The target is a CheW-like domain-containing protein from Cyanobacteriota.

Target sequence: MQISPTPSTQTLKTADRLQQLLPDVFNPKTVAGEQFLRVQLTPDLTIALALSWVEESLLLPTQLVTPMPNMSPSMMGLMSSKDQVFWAINLAQLLELPMVLEPSQYYEVVVIRALPSNVDQSSTKENINADEELYLGLVVPKIRSSVRLSPDDIVSPVDEVDASLHPYLSGQVVIDDEVILVLSAEAIGAARSLTSAEF

Starting minibinder sequence: SIERAARRAARIFARALRGSPDDMILYYLRRVLEKVELSTGYRFEARIEDGKIVVDVFARSPGGGDRQVARVEVPLN

This is the structural model for those sequences.
Amino acid sequence: MQISPTPSTQTLKTADRLQQLLPDVFNPKTVAGEQFLRVQLTPDLTIALALSWVEESLLLPTQLVTPMPNMSPSMMGLMSSKDQVFWAINLAQLLELPMVLEPSQYYEVVVIRALPSNVDQSSTKENINADEELYLGLVVPKIRSSVRLSPDDIVSPVDEVDASLHPYLSGQVVIDDEVILVLSAEAIGAARSLTSAEF
Amino acid sequence: SIERAARRAARIFARALRGSPDDMILYYLRRVLEKVELSTGYRFEARIEDGKIVVDVFARSPGGGDRQVARVEVPLN
Repeated sequence: MQISPTPSTQTLKTADRLQQLLPDVFNPKTVAGEQFLRVQLTPDLTIALALSWVEESLLLPTQLVTPMPNMSPSMMGLMSSKDQVFWAINLAQLLELPMVLEPSQYYEVVVIRALPSNVDQSSTKENINADEELYLGLVVPKIRSSVRLSPDDIVSPVDEVDASLHPYLSGQVVIDDEVILVLSAEAIGAARSLTSAEF
Repeated sequence: SIERAARRAARIFARALRGSPDDMILYYLRRVLEKVELSTGYRFEARIEDGKIVVDVFARSPGGGDRQVARVEVPLN
């Protein structure tokens, strides 16, 4: 149980001393890396997406996706979450992977932010209305657990990677003898469009 | 906000179904809005007039009944 706030002032000075004595595992700034969400796209392919670009993940009843006529195959329809309406995208189809979602009452969805404010501030090409934040629902076969990766763990792929993935590829990492491709959620968000002017 | 969701939905349909008959646009728009109604305390009424999609947004009051809280208008082009 936490002690009263008055000892907290004394605790701050004590915390400086403890920071020197405790293992670095309790201080995130001494552990290089950031969190990534692992997502299985095919039986043989797992990718990683930076968690900083993920708004949420959820199980979505399939009937809550509203199909639209005359859309590309990867655009499954519209969904909503947290008072927002946005596209539900079959990620494997967007990436041109040979994968068909198994029948289910639910989709596994990773909701990403398409255009983070930091990127928009650095580029005049991406002048968009700040009120028009873009979300995309990435429908995937399976969401796995998150992992922490340091930049040193992410290397250029040495094996052949499907050409369809090249525009999104940030690198690869090996975890427990599994090769996992790191893909850019930002690039995925920029590729999805009905038209370039819509978003 | 719920107003932003209604505006977003209307913009998507105005662009994605450009050139389609009005009743086709409204059919799909209403289906999306009905699903938003299921997850919120809001109700929507959508129509097309004067070349624009118009969506009225109603919220339920604590004492019952609906009050209009917003109107969004989006050009069809």

None of these binders has been made or tested; their structures and binding effects are all predictions.

## Trial 1

Would the binder bind better or worse after A9G?

Result: Worse, by prediction, so the starting design remains the baseline. Ala9, on the binder's first helix, rests against target Val85, and with glycine the binder cannot be placed reliably. Losing the methyl group probably costs both hydrophobic contact and helix stability.

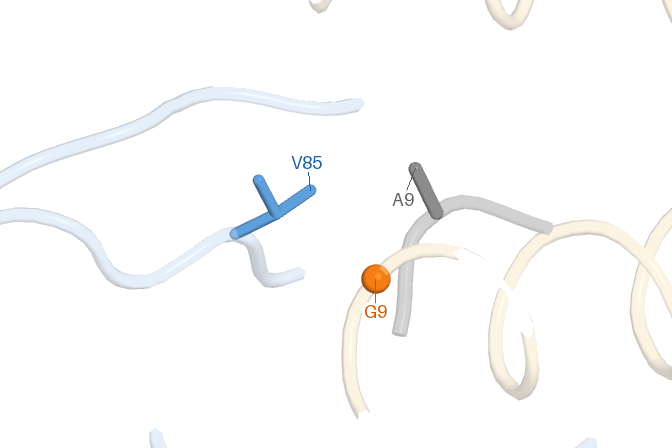
A9G beside target Val85, with the old side chain in gray, the new in orange and target residues in blue. Throughout, dashed lines are the polar contacts of just the one model drawn; the text counts only contacts that most of the models share.

## Trial 2

Does L17D make this a better binder?

Result: No, predicted binding is about the same, and the baseline stands. Leu17, on the first helix, lies against target Met68 and Pro69, whereas the charged aspartate finds no lasting partner. Elsewhere, binder Arg4 gains target Gln84 and binder Val32 loses target Val85. The leucine's contacts appear dispensable.

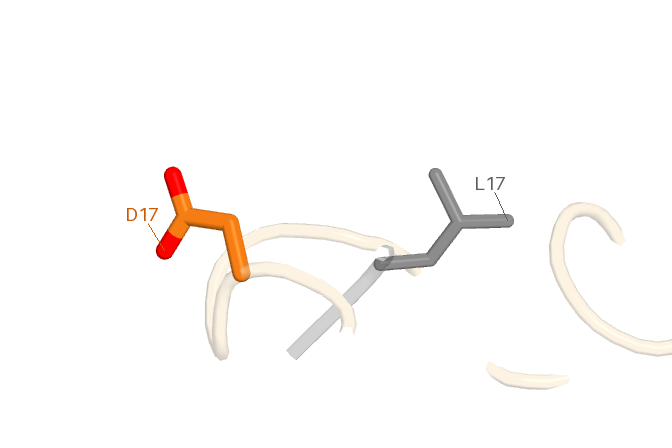
L17D, with the old binder laid onto the new pose and no target residue near enough to draw.

## Trial 3

Does R11N+V36N leave binding intact?

Result: No, it is predicted to impair binding and is dropped. In the baseline, binder Arg11 forms a salt bridge with target Glu132, while Val36, on the binder's second helix, grazes target Ser80 and Val85. The variant has no dependable modelled placement. Either the lost charge or a polar group beside Val85 could be responsible.

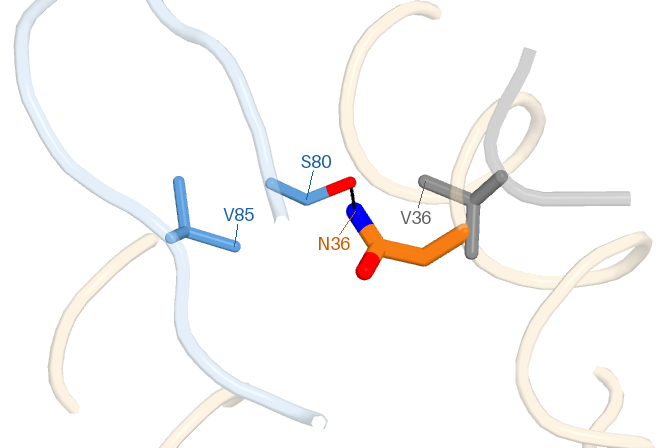
V36N with target Ser80 and Val85.

## Trial 4

Does V32I+S39E make this a weaker binder?

Result: No, predicted binding is essentially unchanged, and the baseline stays. On the second helix, Ile32 keeps valine's contacts with target Leu78 and Val85 but trades Thr66 for Met79. Binder Glu39 hydrogen-bonds to target Ser80, where serine had no steady partner, and binder Ala16 gains target Met71. These additions bring no evident net benefit.

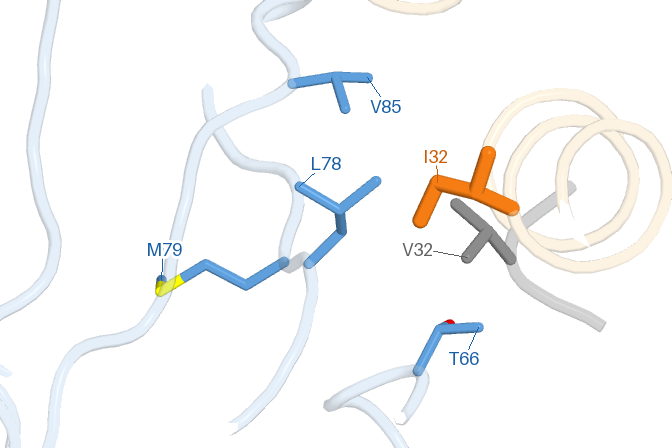
V32I among target Thr66, Leu78, Met79 and Val85.

## Trial 5

Is S39T expected to enhance or reduce affinity?

Result: It is expected to do neither, so the binder keeps Ser39. Threonine only brushes target Ser80, and is probably too short to engage this surface.

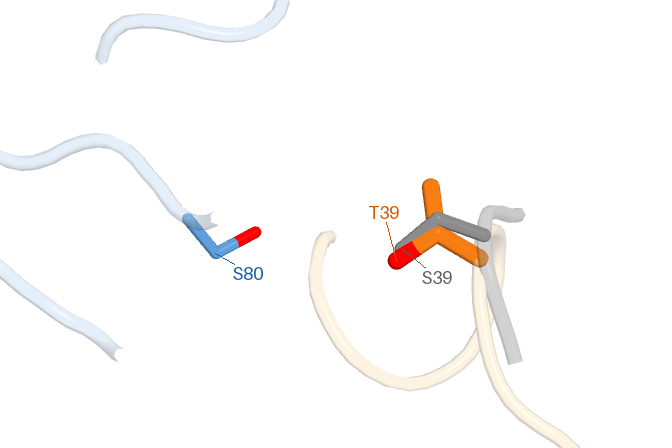
S39T with target Ser80.

## Trial 6

What is the call on R15A+R31V: keep, cut or indifferent?

Result: Cut; predicted binding worsens. Arg15, on the binder's first helix, skims target Ala197, Glu198 and Phe199, and Arg31, on the second, skims target Thr66. Without them, the binder's placement is uncertain. Such light contacts explain little, though losing positive charge near Glu198 may contribute.

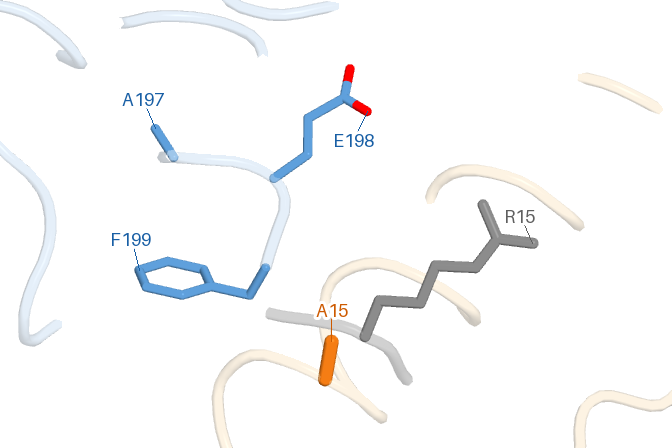
R15A with target Ala197, Glu198 and Phe199.

## Trial 7

Would the binder bind better or worse after A16L?

Result: Neither; binding is predicted to be similar, and the binder keeps Ala16. This first-helix alanine just reaches target Met68 and Met71, while leucine settles against both and adds Phe199. More hydrophobic contact here seems to offer little.

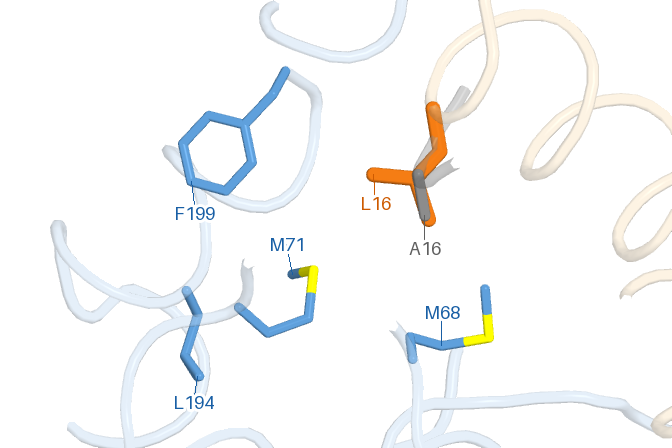
A16L among target Met68, Met71, Leu194 and Phe199.

## Trial 8

Does Y28F make this a better binder?

Result: No, it is predicted to be no different, and the baseline holds. Either ring on the second helix sits against target Pro69, suggesting that the tyrosine hydroxyl is unnecessary. Binder Ala5 loses contact with target Asp83 at no apparent cost.

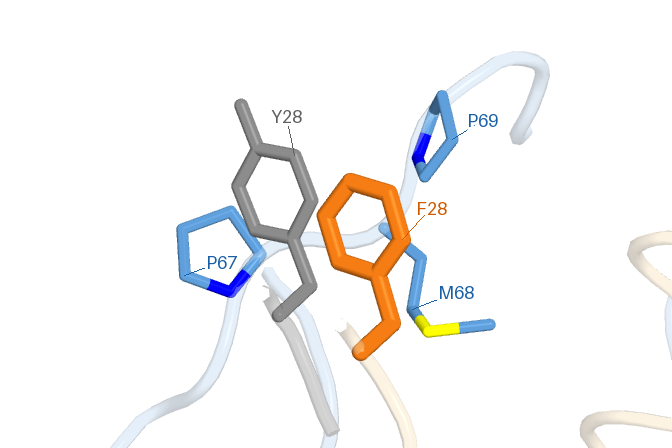
Y28F with target Pro67, Met68 and Pro69.

## Trial 9

Does S39Q leave binding intact?

Result: Yes, and predicted binding improves, making this the new baseline. Binder Ser39 has no lasting contact, but glutamine lies against target Leu64 and hydrogen-bonds to the backbone and side chain of target Ser80. Reaching Leu64 may be the useful part, since glutamate also bonds to Ser80, alongside V32I, without a gain.

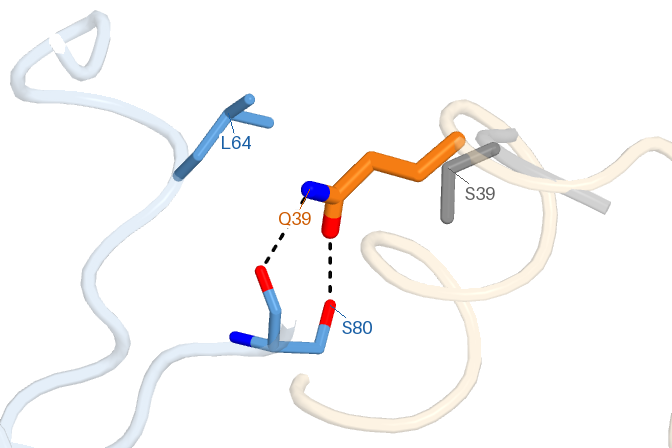
S39Q with target Leu64 and Ser80.

## Trial 10

Does M24E+V36I make this a weaker binder?

Result: Yes, it is predicted to be weaker, and neither swap is kept. Met24, on the second helix, leans on target Pro69, a contact glutamate gives up. Binder Ile36 presses against target Val85, but binder Ala5 and Leu17 lose target Gln84 and Pro69, respectively. A charge may suit the nonpolar proline poorly, though this trial cannot separate the swaps.

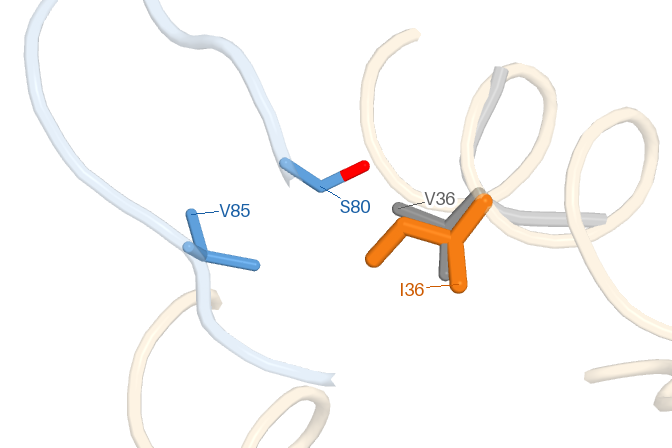
V36I with target Ser80 and Val85.

## Trial 11

Is K35R+V36L expected to enhance or reduce affinity?

Result: It is expected to reduce it sharply, so the baseline stays. On the second helix, Arg35 retains lysine's hydrogen bond to the backbone of target Gln63 and its contact with Leu64, but loses the bond to Thr66. Binder Leu36 meets target Val85, while binder Ala5 loses target Gln84. The bulkier side chains may fit poorly, but these modest contact changes do not explain so large a drop.

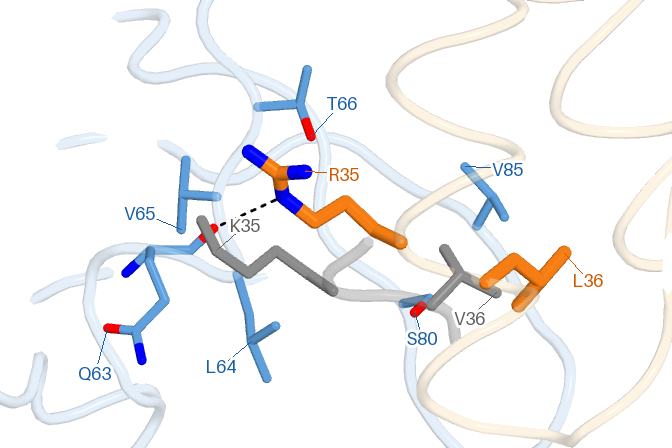
K35R+V36L with target Gln63, Leu64, Val65, Thr66, Ser80 and Val85.

## Trial 12

What is the call on R8Q: keep, cut or indifferent?

Result: Keep; predicted binding improves greatly, and R8Q joins S39Q in the baseline. Arg8, on the first helix, lies against target Leu134. Glutamine instead nestles against target Gln84, hydrogen-bonding to it and to the backbone of Val85. Binder Ala5 loses target Gln84, and binder Lys35 loses its bond to target Thr66. The gain could reflect the amide's fit to this strand, relief from an awkward arginine, or both.

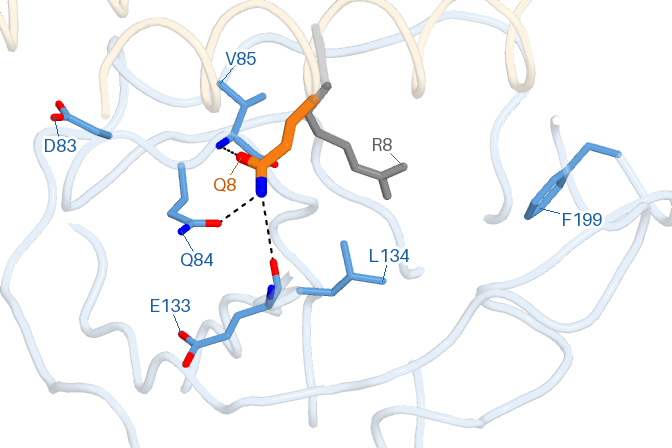
R8Q with target Asp83, Gln84, Val85, Glu133, Leu134 and Phe199.

## Trial 13

Would the binder bind better or worse after V36I+Q39S?

Result: Far worse, by prediction, so the pair is discarded. Returning binder position 39 to serine removes its contact with target Leu64 and its hydrogen bonds to Ser80, the likeliest cause. Binder Ile36 now meets target Ser80, and binder Lys35 gains bonds to target Thr66 and the Val65 backbone, but these apparently cannot compensate.

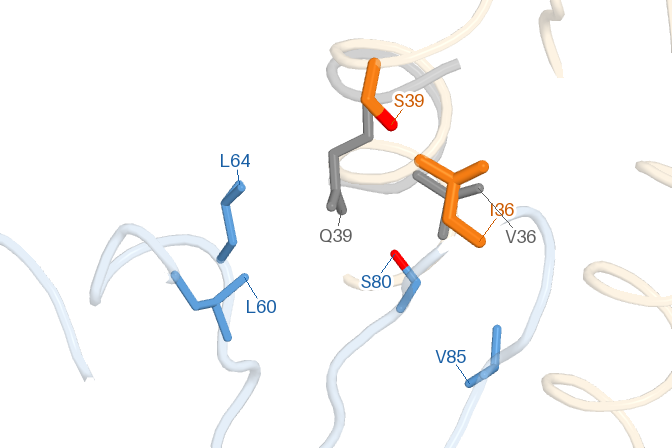
V36I+Q39S with target Leu60, Leu64, Ser80 and Val85.

## Trial 14

Does F13L+L17M make this a better binder?

Result: Yes, it is predicted to, and both swaps enter the baseline. Both first-helix positions stay against target Met68, while Leu13 gives up target Leu78 and Met17 gives up target Pro69. Binder Tyr28 gains Met68, and binder Met24 loses Pro69. The nonpolar side chains may fit together better around Met68, but neither swap can be credited alone.

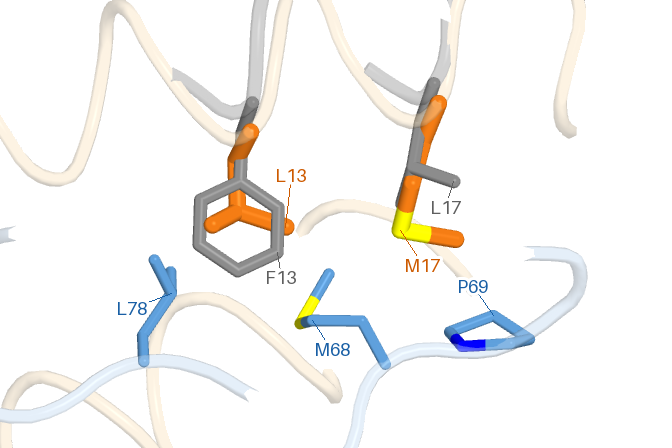
F13L+L17M with target Met68, Pro69 and Leu78.

## Trial 15

Does Q8K leave binding intact?

Result: Yes, predicted binding is essentially untouched, and the binder keeps Gln8. In this baseline, glutamine hydrogen-bonds to target Gln84 and the backbones of Val85 and Glu132. Lysine bonds to the backbone of target Glu133 instead. Glutamine's particular bonds therefore seem replaceable, and removing arginine may account for much of the earlier gain.

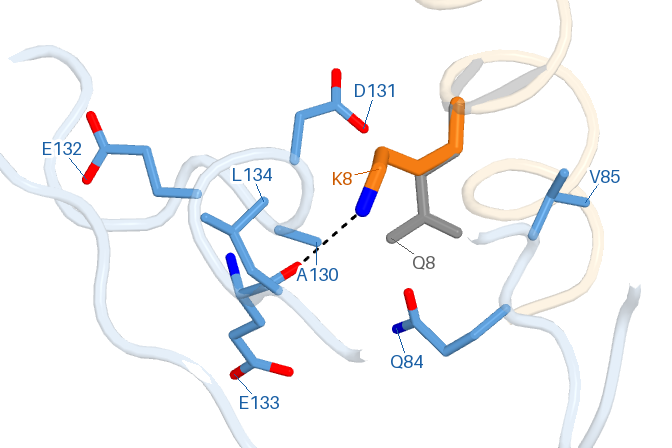
Q8K with target Gln84, Val85 and the loop from Ala130 to Leu134.

## Trial 16

Does V36I on its own make this a weaker binder?

Result: No, computed binding is about the same, and the baseline holds. Isoleucine makes fuller contact with target Ser80, while binder Gln39 loses its bond to that serine's side chain. This points toward M24E and Q39S as the harmful swaps in trials 10 and 13, although the baselines differ.

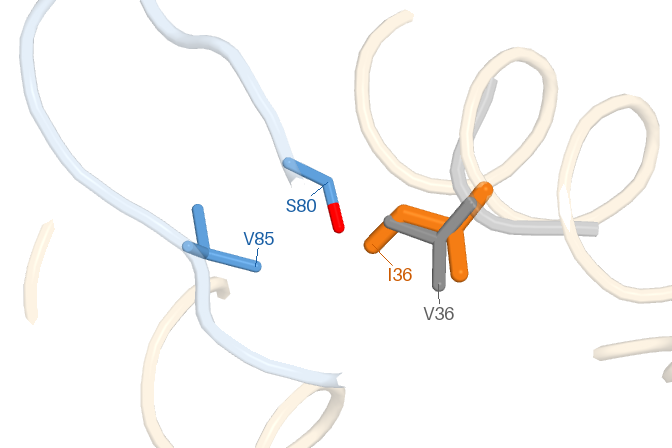
V36I beside target Ser80 and Val85.

## Trial 17

Is Q39L expected to enhance or reduce affinity?

Result: Neither is expected, so the binder keeps Gln39. Leucine touches target Leu64 and Ser80 without glutamine's hydrogen bonds. Filling the space beside Leu64 thus seems to matter more than polarity.

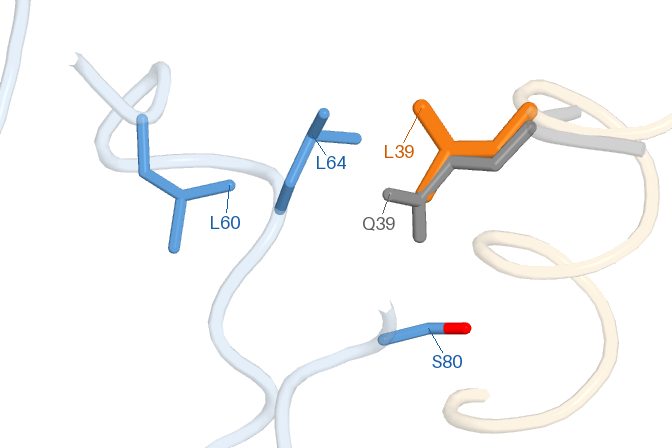
Q39L with target Leu60, Leu64 and Ser80.

## Trial 18

What is the call on M17V: keep, cut or indifferent?

Result: Indifferent; predicted binding is flat, and the binder keeps Met17. Valine trades methionine's contact with target Met68 for one with Pro69. Together with L17D, this suggests a tolerant position.

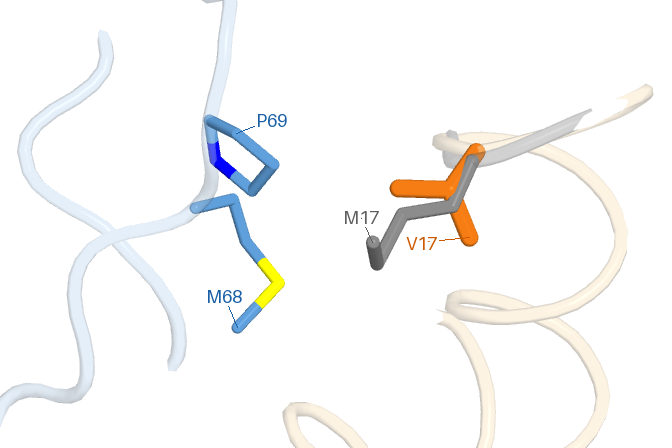
M17V with target Met68 and Pro69.

## What does this target want from a binder?

The best design carries R8Q+F13L+L17M+S39Q. It is predicted to bind far better than the start, with a confidently modelled interface.

Its sequence: SIERAARQAARILARAMRGSPDDMILYYLRRVLEKVELQTGYRFEARIEDGKIVVDVFARSPGGGDRQVARVEVPLN

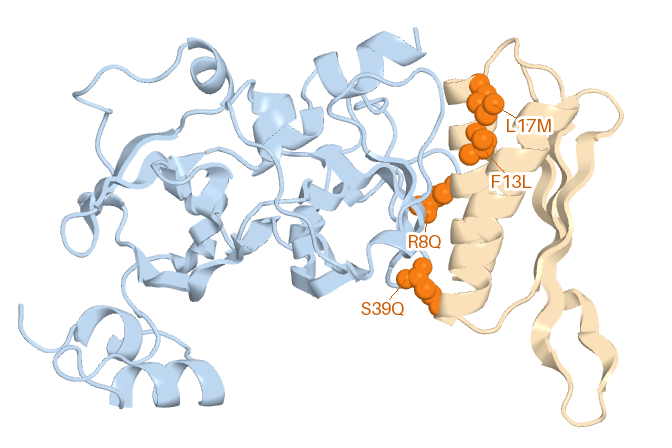
The whole complex, with the target in pale blue, the binder in pale orange and the R8Q+F13L+L17M+S39Q side chains as orange spheres.

The predictions favor a nonpolar core shared between two helices. Binder Ala9, Ile12, Ala16 and Val32 cover the target's strand residues Leu78, Val85 and Trp87, while binder Leu13, Met17 and Tyr28 surround target Met68. Around this core, binder Arg15 forms a salt bridge with target Glu133, and binder Lys35 lies along target Gln63 and Leu64.

The clearest predicted preferences are glutamine or lysine over arginine at binder position 8, and a side chain at 39 that reaches target Leu64, such as glutamine or leucine. Position 17 tolerates variety, 28 accepts tyrosine or phenylalanine, and 36 accepts valine or isoleucine.

The predictions disfavor glycine at 9 and short side chains at 39. They also argue against R11N+V36N, R15A+R31V, M24E+V36I and especially K35R+V36L, although those penalties are seen only for the pairs.